Student: What is the target, and where does the binder sit?

Tutor: It is a STAS domain-containing protein from a Leptospiraceae bacterium. The site is mostly helical, with a hydrophobic patch bordered by polar and charged residues.

Student: Here are the sequences, beginning with the target: MGEDFKLSIEYEKDGTIPVIYLEGEITSEADEDISSAYSSIPSELKKKVVIEFSKTMYINSAGIATLIGLITKASEAQGKIEFSGLNSHFKKVMDIVGLADFVVIHDSLEQALEN

And the starting binder, an 86-residue miniprotein: NEEDEELKEYAPFLIELFALLLVMMRKNGISSIEMHIGRRNIRIVLEPDPEGQLEKVEREFRKIGFSDEEIEELKEMFRRYLKELQ

Backbone model:
Amino acid sequence: MGEDFKLSIEYEKDGTIPVIYLEGEITSEADEDISSAYSSIPSELKKKVVIEFSKTMYINSAGIATLIGLITKASEAQGKIEFSGLNSHFKKVMDIVGLADFVVIHDSLEQALEN
Amino acid sequence: NEEDEELKEYAPFLIELFALLLVMMRKNGISSIEMHIGRRNIRIVLEPDPEGQLEKVEREFRKIGFSDEEIEELKEMFRRYLKELQ
Repeated sequence: MGEDFKLSIEYEKDGTIPVIYLEGEITSEADEDISSAYSSIPSELKKKVVIEFSKTMYINSAGIATLIGLITKASEAQGKIEFSGLNSHFKKVMDIVGLADFVVIHDSLEQALEN
Repeated sequence: NEEDEELKEYAPFLIELFALLLVMMRKNGISSIEMHIGRRNIRIVLEPDPEGQLEKVEREFRKIGFSDEEIEELKEMFRRYLKELQ
């Protein structure tokens, strides 16, 4: 059994940049929680939403599919999702599935909040 | 070449990913997804008929080098996941 999935939202940079922090395993069971978290963000703040992966231990195909769906829906609504905190293995997976063409991937949350 | 070797290494993951993407697209009404896998471009357009969807996906996956066996596995996963969603 992997670690339990956990999610939290913080509004960083004086409340202007929403950050969704993911912990544990990202599988099909995380889909509803991630989607709900994104929907809870005020629309005027969806111009830049960061998903932070530093405490993510595992992500499978279903987790990636969830992220792609969210990115696609956000883009259709003129929102933008960016990633931070991916380890080198997950960055490689994102490159192979082509996600780097659709999302800005930052090396750290600090970099994500500066841009 | 090195990119073809990477596709082979990740084929099981990619097959499952795309089966799930097809189900997710149908569940959420996403009309199309365009992705690059290595140097290869894949465009998936939502089709009303699930079997028609698989015919188009088969053509795209064959174009990028997936085997008949891998494509059949994708189709089986899609059908199973779609049934489980309902």

What kind of evidence do we have?

Tutor: All the structures and outcomes here are computed predictions, with no binding measured. Every substitution is in the binder, and each design is compared with the working design, the best so far.

Student: What does E16F/I30H do? Binder Glu16, in the first helix, rests against target Ser61, and loop residue Ile30 against target Thr72.

Tutor: The calculation strongly disfavors it. No reliable bound arrangement emerges, so neither substitution can be singled out.

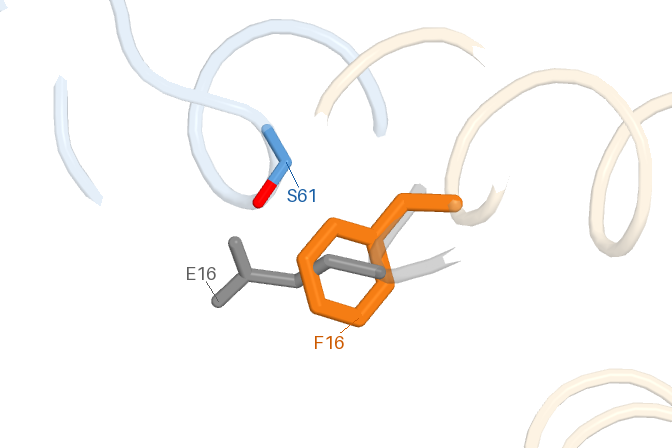
E16F near target Ser61, with the old side chain gray, the new one orange and the target blue. Dashes in these pictures mark polar contacts in a single prediction; the text counts only contacts that most of the models share.

Student: And L20Q? Leu20, in the same helix, lies against target Ser61 and Ala62.

Tutor: This is expected to enhance affinity, and it becomes the working design. Gln20 keeps the Ala62 contact, while binder Lys27 gains a salt bridge to target Asp31 and binder Ile33 reaches target Ile68. A polar amide may suit this edge of the site better than leucine.

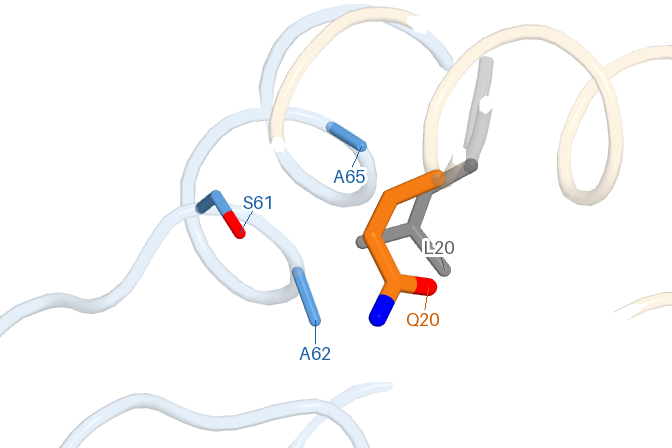
L20Q with target Ser61, Ala62 and Ala65.

Student: Next door is L21Q, where leucine meets target Ala65 and Ile68.

Tutor: Predicted affinity falls. Gln21 only grazes Ile68, and binder Ile33 and Met35 lose hydrophobic contacts too. This position probably faces a surface too nonpolar to repay an amide for shedding its water.

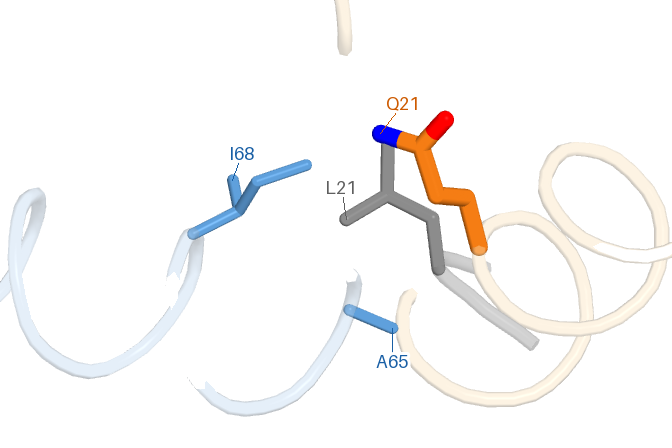
L21Q with target Ala65 and Ile68.

Student: What about S32Y? Ser32, on the binder's first strand, just brushes target Thr72.

Tutor: It is disfavored by the calculation. Tyrosine hardly reaches Thr72 either, and the contacts offer no clear reason for the decline.

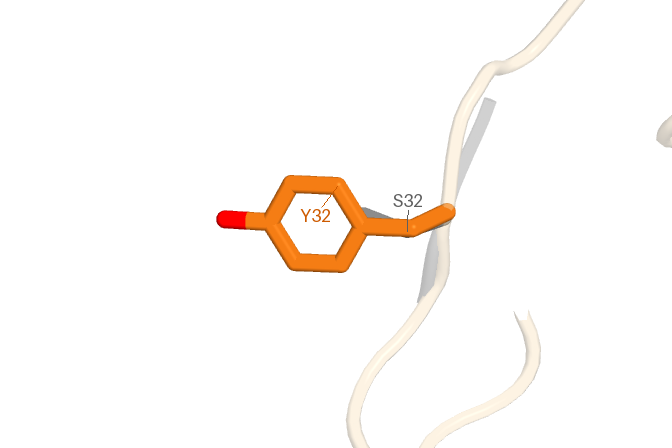
S32Y, with no target residue close enough to draw.

Student: How does F13M/I30T fare? Binder Phe13 sits against target Asn60, Ser61, Ile64 and Val93, and Ile30 now touches target Gly69, Thr72 and Lys73.

Tutor: The pair is expected to reduce affinity. Met13 trades the ring's packing for target Val97, with a backbone hydrogen bond to Ser61, and Thr30 scarcely meets Thr72. Thinner packing at either position could contribute.

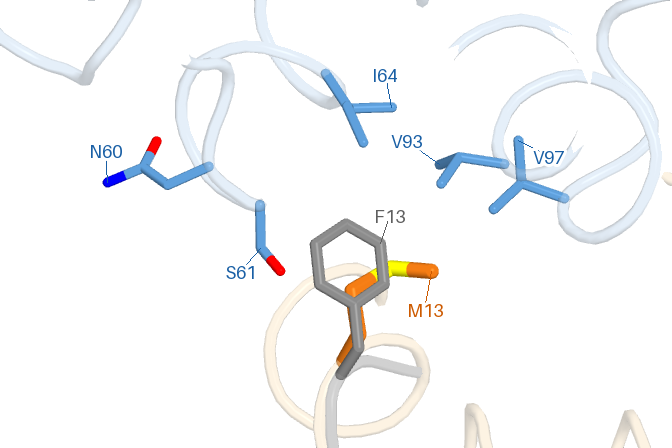
F13M with target Asn60, Ser61, Ile64, Val93 and Val97.

Student: Consider E6R/I30V. Binder Glu6 forms a salt bridge with target Lys92, and Ile30 has the same neighbors as before.

Tutor: The calculation disfavors it. Arg6 pairs with target Asp95 instead, Val30 loses Gly69, and binder Phe13 and Leu14 lose target Ile64 and Ile96 respectively. The charge reversal may shift the helix, though its effect is not isolated.

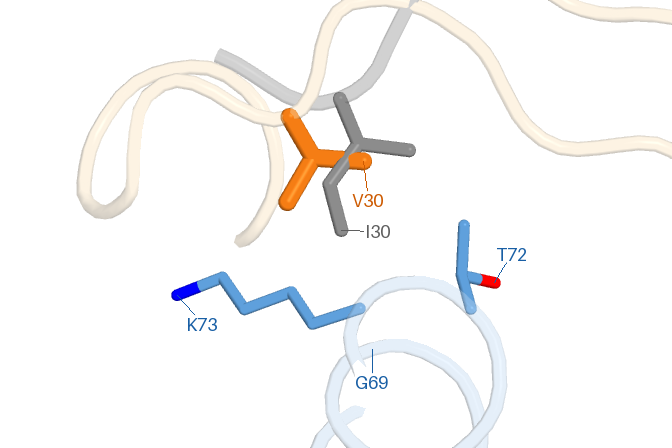
I30V with target Gly69, Thr72 and Lys73.

Student: What of E16Y/L17I? Binder Glu16 touches target Ser61, while Leu17 nestles against Ser61, Ile64 and Ala65.

Tutor: Affinity is expected to drop sharply, and the binder has no dependable placement. Both designs with an aromatic residue at 16 behave this way, hinting that a ring fits poorly beside Ser61, although each carries another substitution.

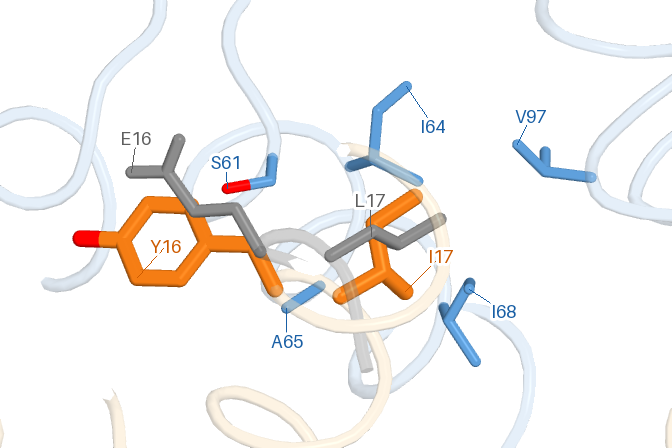
L17I and E16Y with target Ser61, Ile64, Ala65, Ile68 and Val97.

Student: Suppose we take F13M/L17I, replacing both binder residues that pack against target Ile64.

Tutor: Predicted affinity is about unchanged, so the working design stays. Met13 meets target Val93 and Ile96, and Ile17 meets Ser61, Ile64 and Val97. The patch seems to accept this rearranged hydrophobic cover, which also casts more suspicion on Tyr16 in the previous design.

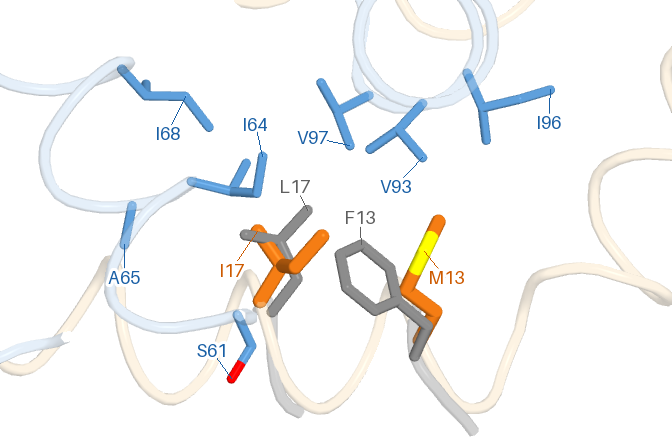
L17I and F13M with target Ser61, Ile64, Ala65, Ile68, Val93, Ile96 and Val97.

Student: On the first strand there is I33L/H36K. Ile33 touches target Ile68. His36 has a backbone hydrogen bond to target Val97, rests on Gly98 and hydrogen-bonds to Asp101.

Tutor: The calculation favors this pair, and both are carried forward. Leu33 keeps Ile68, Lys36 bonds backbone to backbone with Gly98, and binder Glu6 and Leu7 gain target Ile96. A positive charge near Asp101 may help, but the credit cannot be divided.

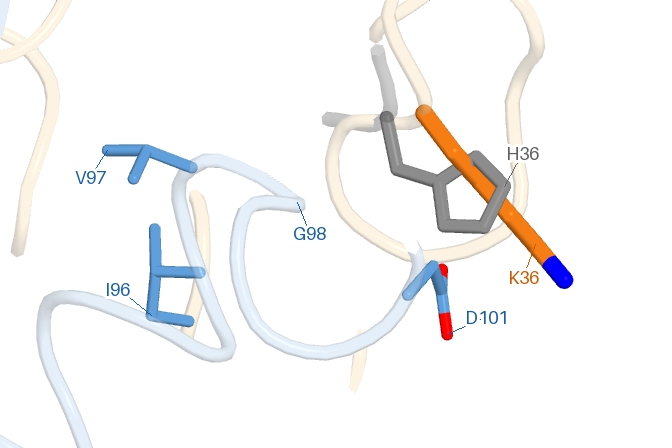
H36K with target Ile96, Val97, Gly98 and Asp101.

Student: What happens with E6K/K27R? Binder Glu6 touches target Ile96 and pairs with Lys92, while Lys27 is now only lightly in contact with target Asp31.

Tutor: A large reduction in affinity is expected. Arg27 makes a salt bridge to Asp31, but Lys6 has no lasting contact and binder Leu7 loses Ile96. Repulsion from Lys92 would fit both this design and the one with Arg6, though Arg27 may share the blame.

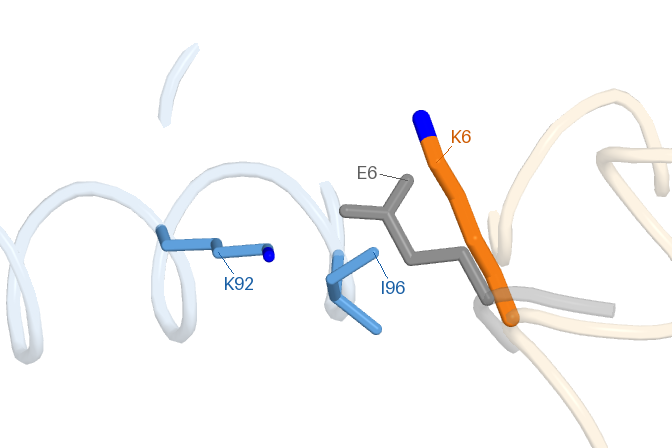
E6K with target Lys92 and Ile96.

Student: And L17H/N28Y? Binder Leu17 now touches target Ser61, Ile64, Ala65 and Val97. Asn28, ending the helix, makes a backbone hydrogen bond to target Lys73.

Tutor: This is heavily disfavored by the calculation, with no trustworthy complex. Burying a polar histidine in the hydrophobic patch is a plausible cause, but tyrosine's part is unknown.

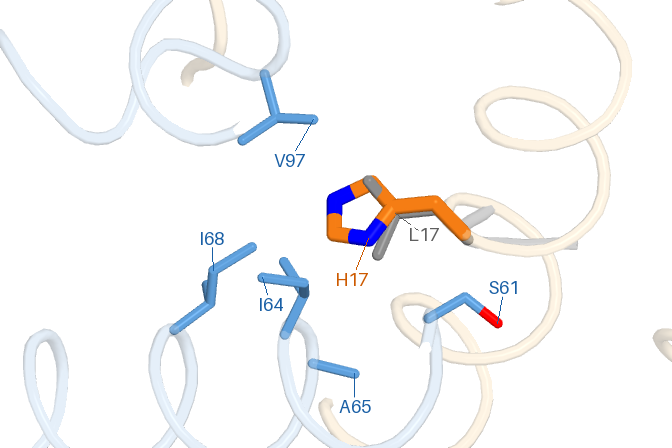
L17H with target Ser61, Ile64, Ala65, Ile68 and Val97.

Student: L17P/K36D replaces that same leucine, along with the lysine whose backbone bonds to target Gly98.

Tutor: Predicted affinity falls steeply, and the binder's position is again unresolved. Proline tends to break helices, and aspartate would bring a negative charge near target Asp101. Either might be enough.

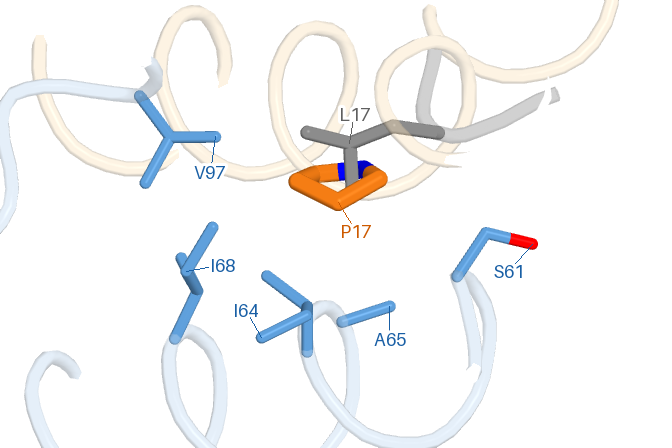
L17P with target Ser61, Ile64, Ala65, Ile68 and Val97.

Student: How about N28F/E34N? Binder Asn28 has its bond to target Lys73, and Glu34, on the strand, skims target Phe102.

Tutor: Together they are expected to enhance affinity, and they join the working design. Phe28 lies against target Asp31 and Gly69, Asn34 still skims Phe102, and binder Ile30 gains Gly69. Glycine has no side chain and may leave room for a ring, though removing the charge at 34 could also matter.

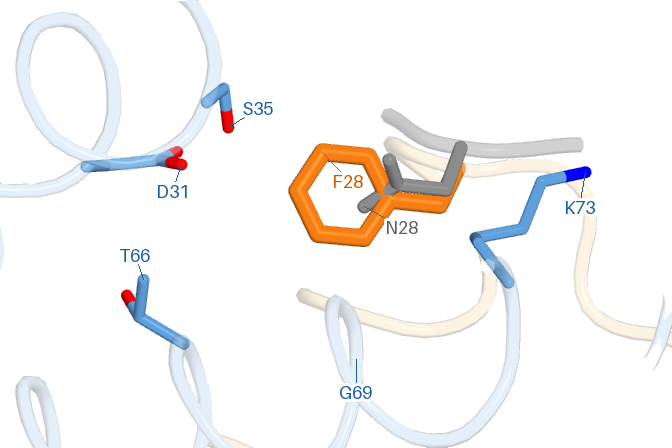
N28F with target Asp31, Ser35, Thr66, Gly69 and Lys73.

Student: Take F13M/Q20E. Binder Phe13 contacts target Ser61, Ile64 and Val93, and Gln20 contacts Ser61 and Ala62.

Tutor: The calculation goes against it. Met13 touches only target Val97, while Glu20 keeps glutamine's neighbors. Lost packing may matter, but methionine was tolerated alongside Ile17, so the new charge is also suspect.

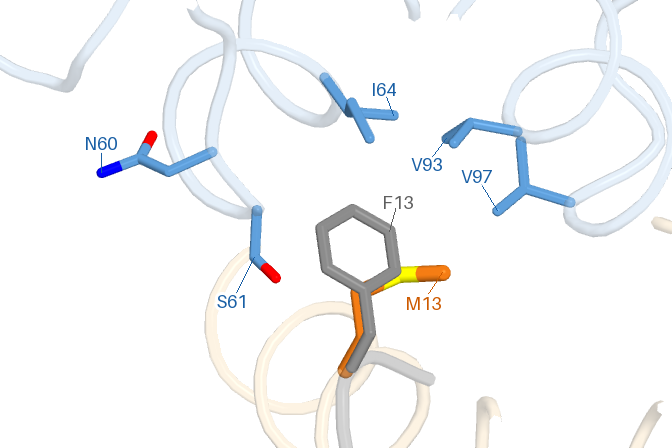
F13M with target Asn60, Ser61, Ile64, Val93 and Val97.

Student: What about Q20E/R26E? It changes that same glutamine, plus binder Arg26, which has no regular target contact.

Tutor: This is expected to reduce affinity. Glu20 touches Ser61 and Ala62 and Glu26 touches nothing steadily. In both Glu20 designs, binder Glu16 loses its packing on target Ser61. The two glutamates, a helical turn apart, may repel each other, though Q20E never appears alone.

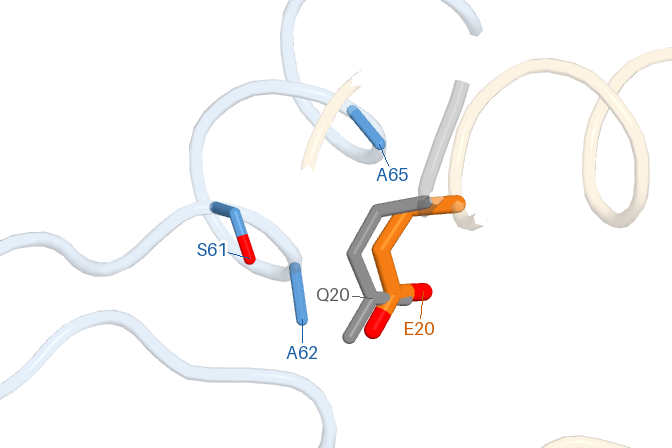
Q20E with target Ser61, Ala62 and Ala65.

Student: And I30V/I42L? Binder Ile30 meets target Gly69, Thr72 and Lys73, whereas Ile42, on the second strand, is off the interface.

Tutor: The calculation is essentially indifferent, and the pair is not kept. Val30 retains only Thr72, and Leu42 stays clear of the target. Some loop contacts appear dispensable, suggesting that Arg6 mattered more than Val30 in E6R/I30V.

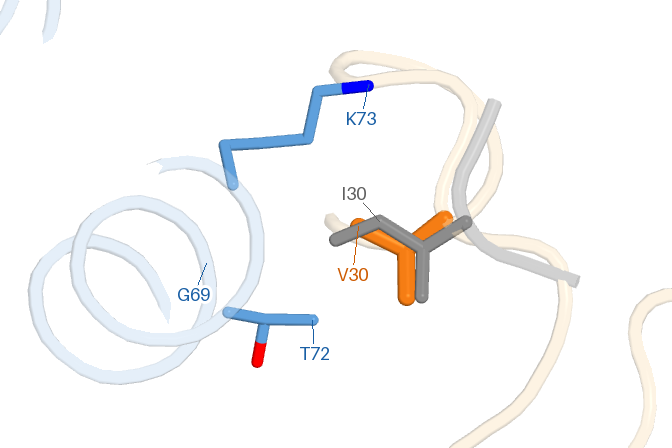
I30V with target Gly69, Thr72 and Lys73.

Student: What does K27R/M35V do? Binder Lys27 currently has a salt bridge to target Asp31, and Met35 leans on target Val97.

Tutor: Lower affinity is expected. Both contacts survive, but binder Leu33 loses target Thr72 and Lys36 loses its packing on Val97. The shorter valine may seat the strand differently, although arginine cannot be cleared.

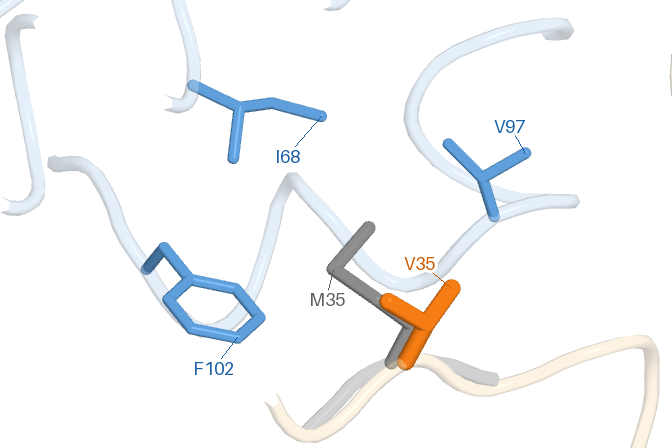
M35V with target Ile68, Val97 and Phe102.

Student: Then S32A, where the binder's serine now makes no consistent target contact?

Tutor: No real change in affinity is predicted, and serine stays. Alanine makes no contact either. Given the tyrosine result, this position seems to tolerate small residues better than bulky ones.

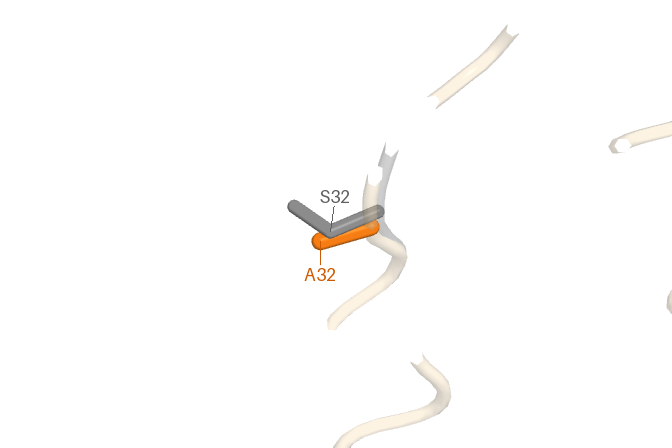
S32A, with no target residue near enough to show.

Student: What about I30V/Y81K? Binder Ile30 still touches target Gly69, Thr72 and Lys73, and Tyr81, in the third helix, has no steady contact.

Tutor: It is strongly disfavored by the calculation. Neither new residue holds a target contact, and binder Glu16 loses target Ser61. Since Val30 was tolerated alongside Leu42, Lys81 is the likelier cause, perhaps by disturbing the binder's own fold.

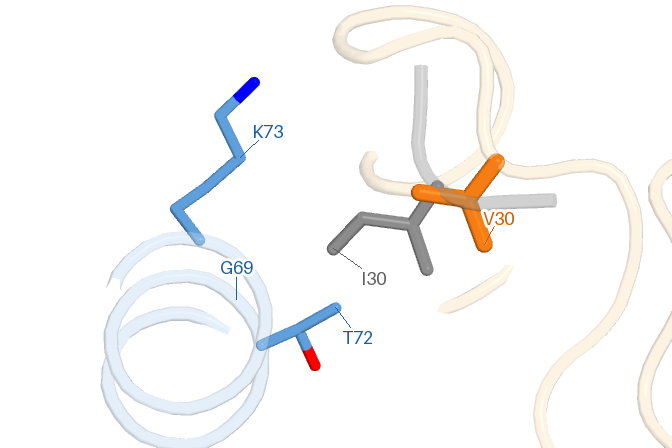
I30V with target Gly69, Thr72 and Lys73.

Student: Which design is best overall?

Tutor: The one carrying L20Q/N28F/I33L/E34N/H36K. The calculation favors it greatly over the start and models its interface with confidence.

Its sequence is: NEEDEELKEYAPFLIELFAQLLVMMRKFGISSLNMKIGRRNIRIVLEPDPEGQLEKVEREFRKIGFSDEEIEELKEMFRRYLKELQ

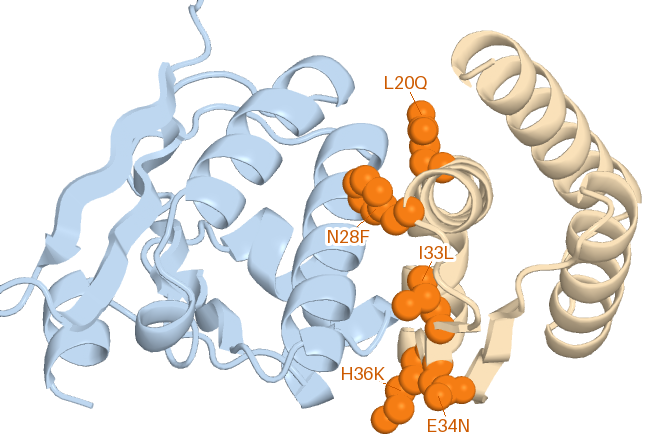
The final complex, with the target pale blue, the binder pale orange and the side chains that differ from the start as orange spheres.

Student: So what does this target want from a binder?

Tutor: The predictions favor a helix with a hydrophobic face. Binder Leu7, Tyr10, Phe13 and Leu14 cover target Val93 and Ile96, while Phe13, Leu17, Leu21 and Met24 cover Ile64, Ala65 and Ile68. Binder Phe28 and Ile30 extend the packing to target Gly69, and on the strand Leu33 and Met35 meet Ile68 and Val97.

Around the rim, they favor neutral, polar Gln20 and complementary charges. In the final model, binder Glu6 pairs with target Lys92, Lys27 with Asp31, and Lys36 with Asp101. The backbones of binder Lys36 and Gly38 also bond to target Val97 and Ile96.

They argue against glutamine at binder position 21 and tyrosine at 32. Less certainly, because the substitutions come in pairs, they suggest avoiding a positive charge at 6, aromatic rings at 16, histidine or proline at 17, acids at 20 or 36, and lysine in place of Tyr81.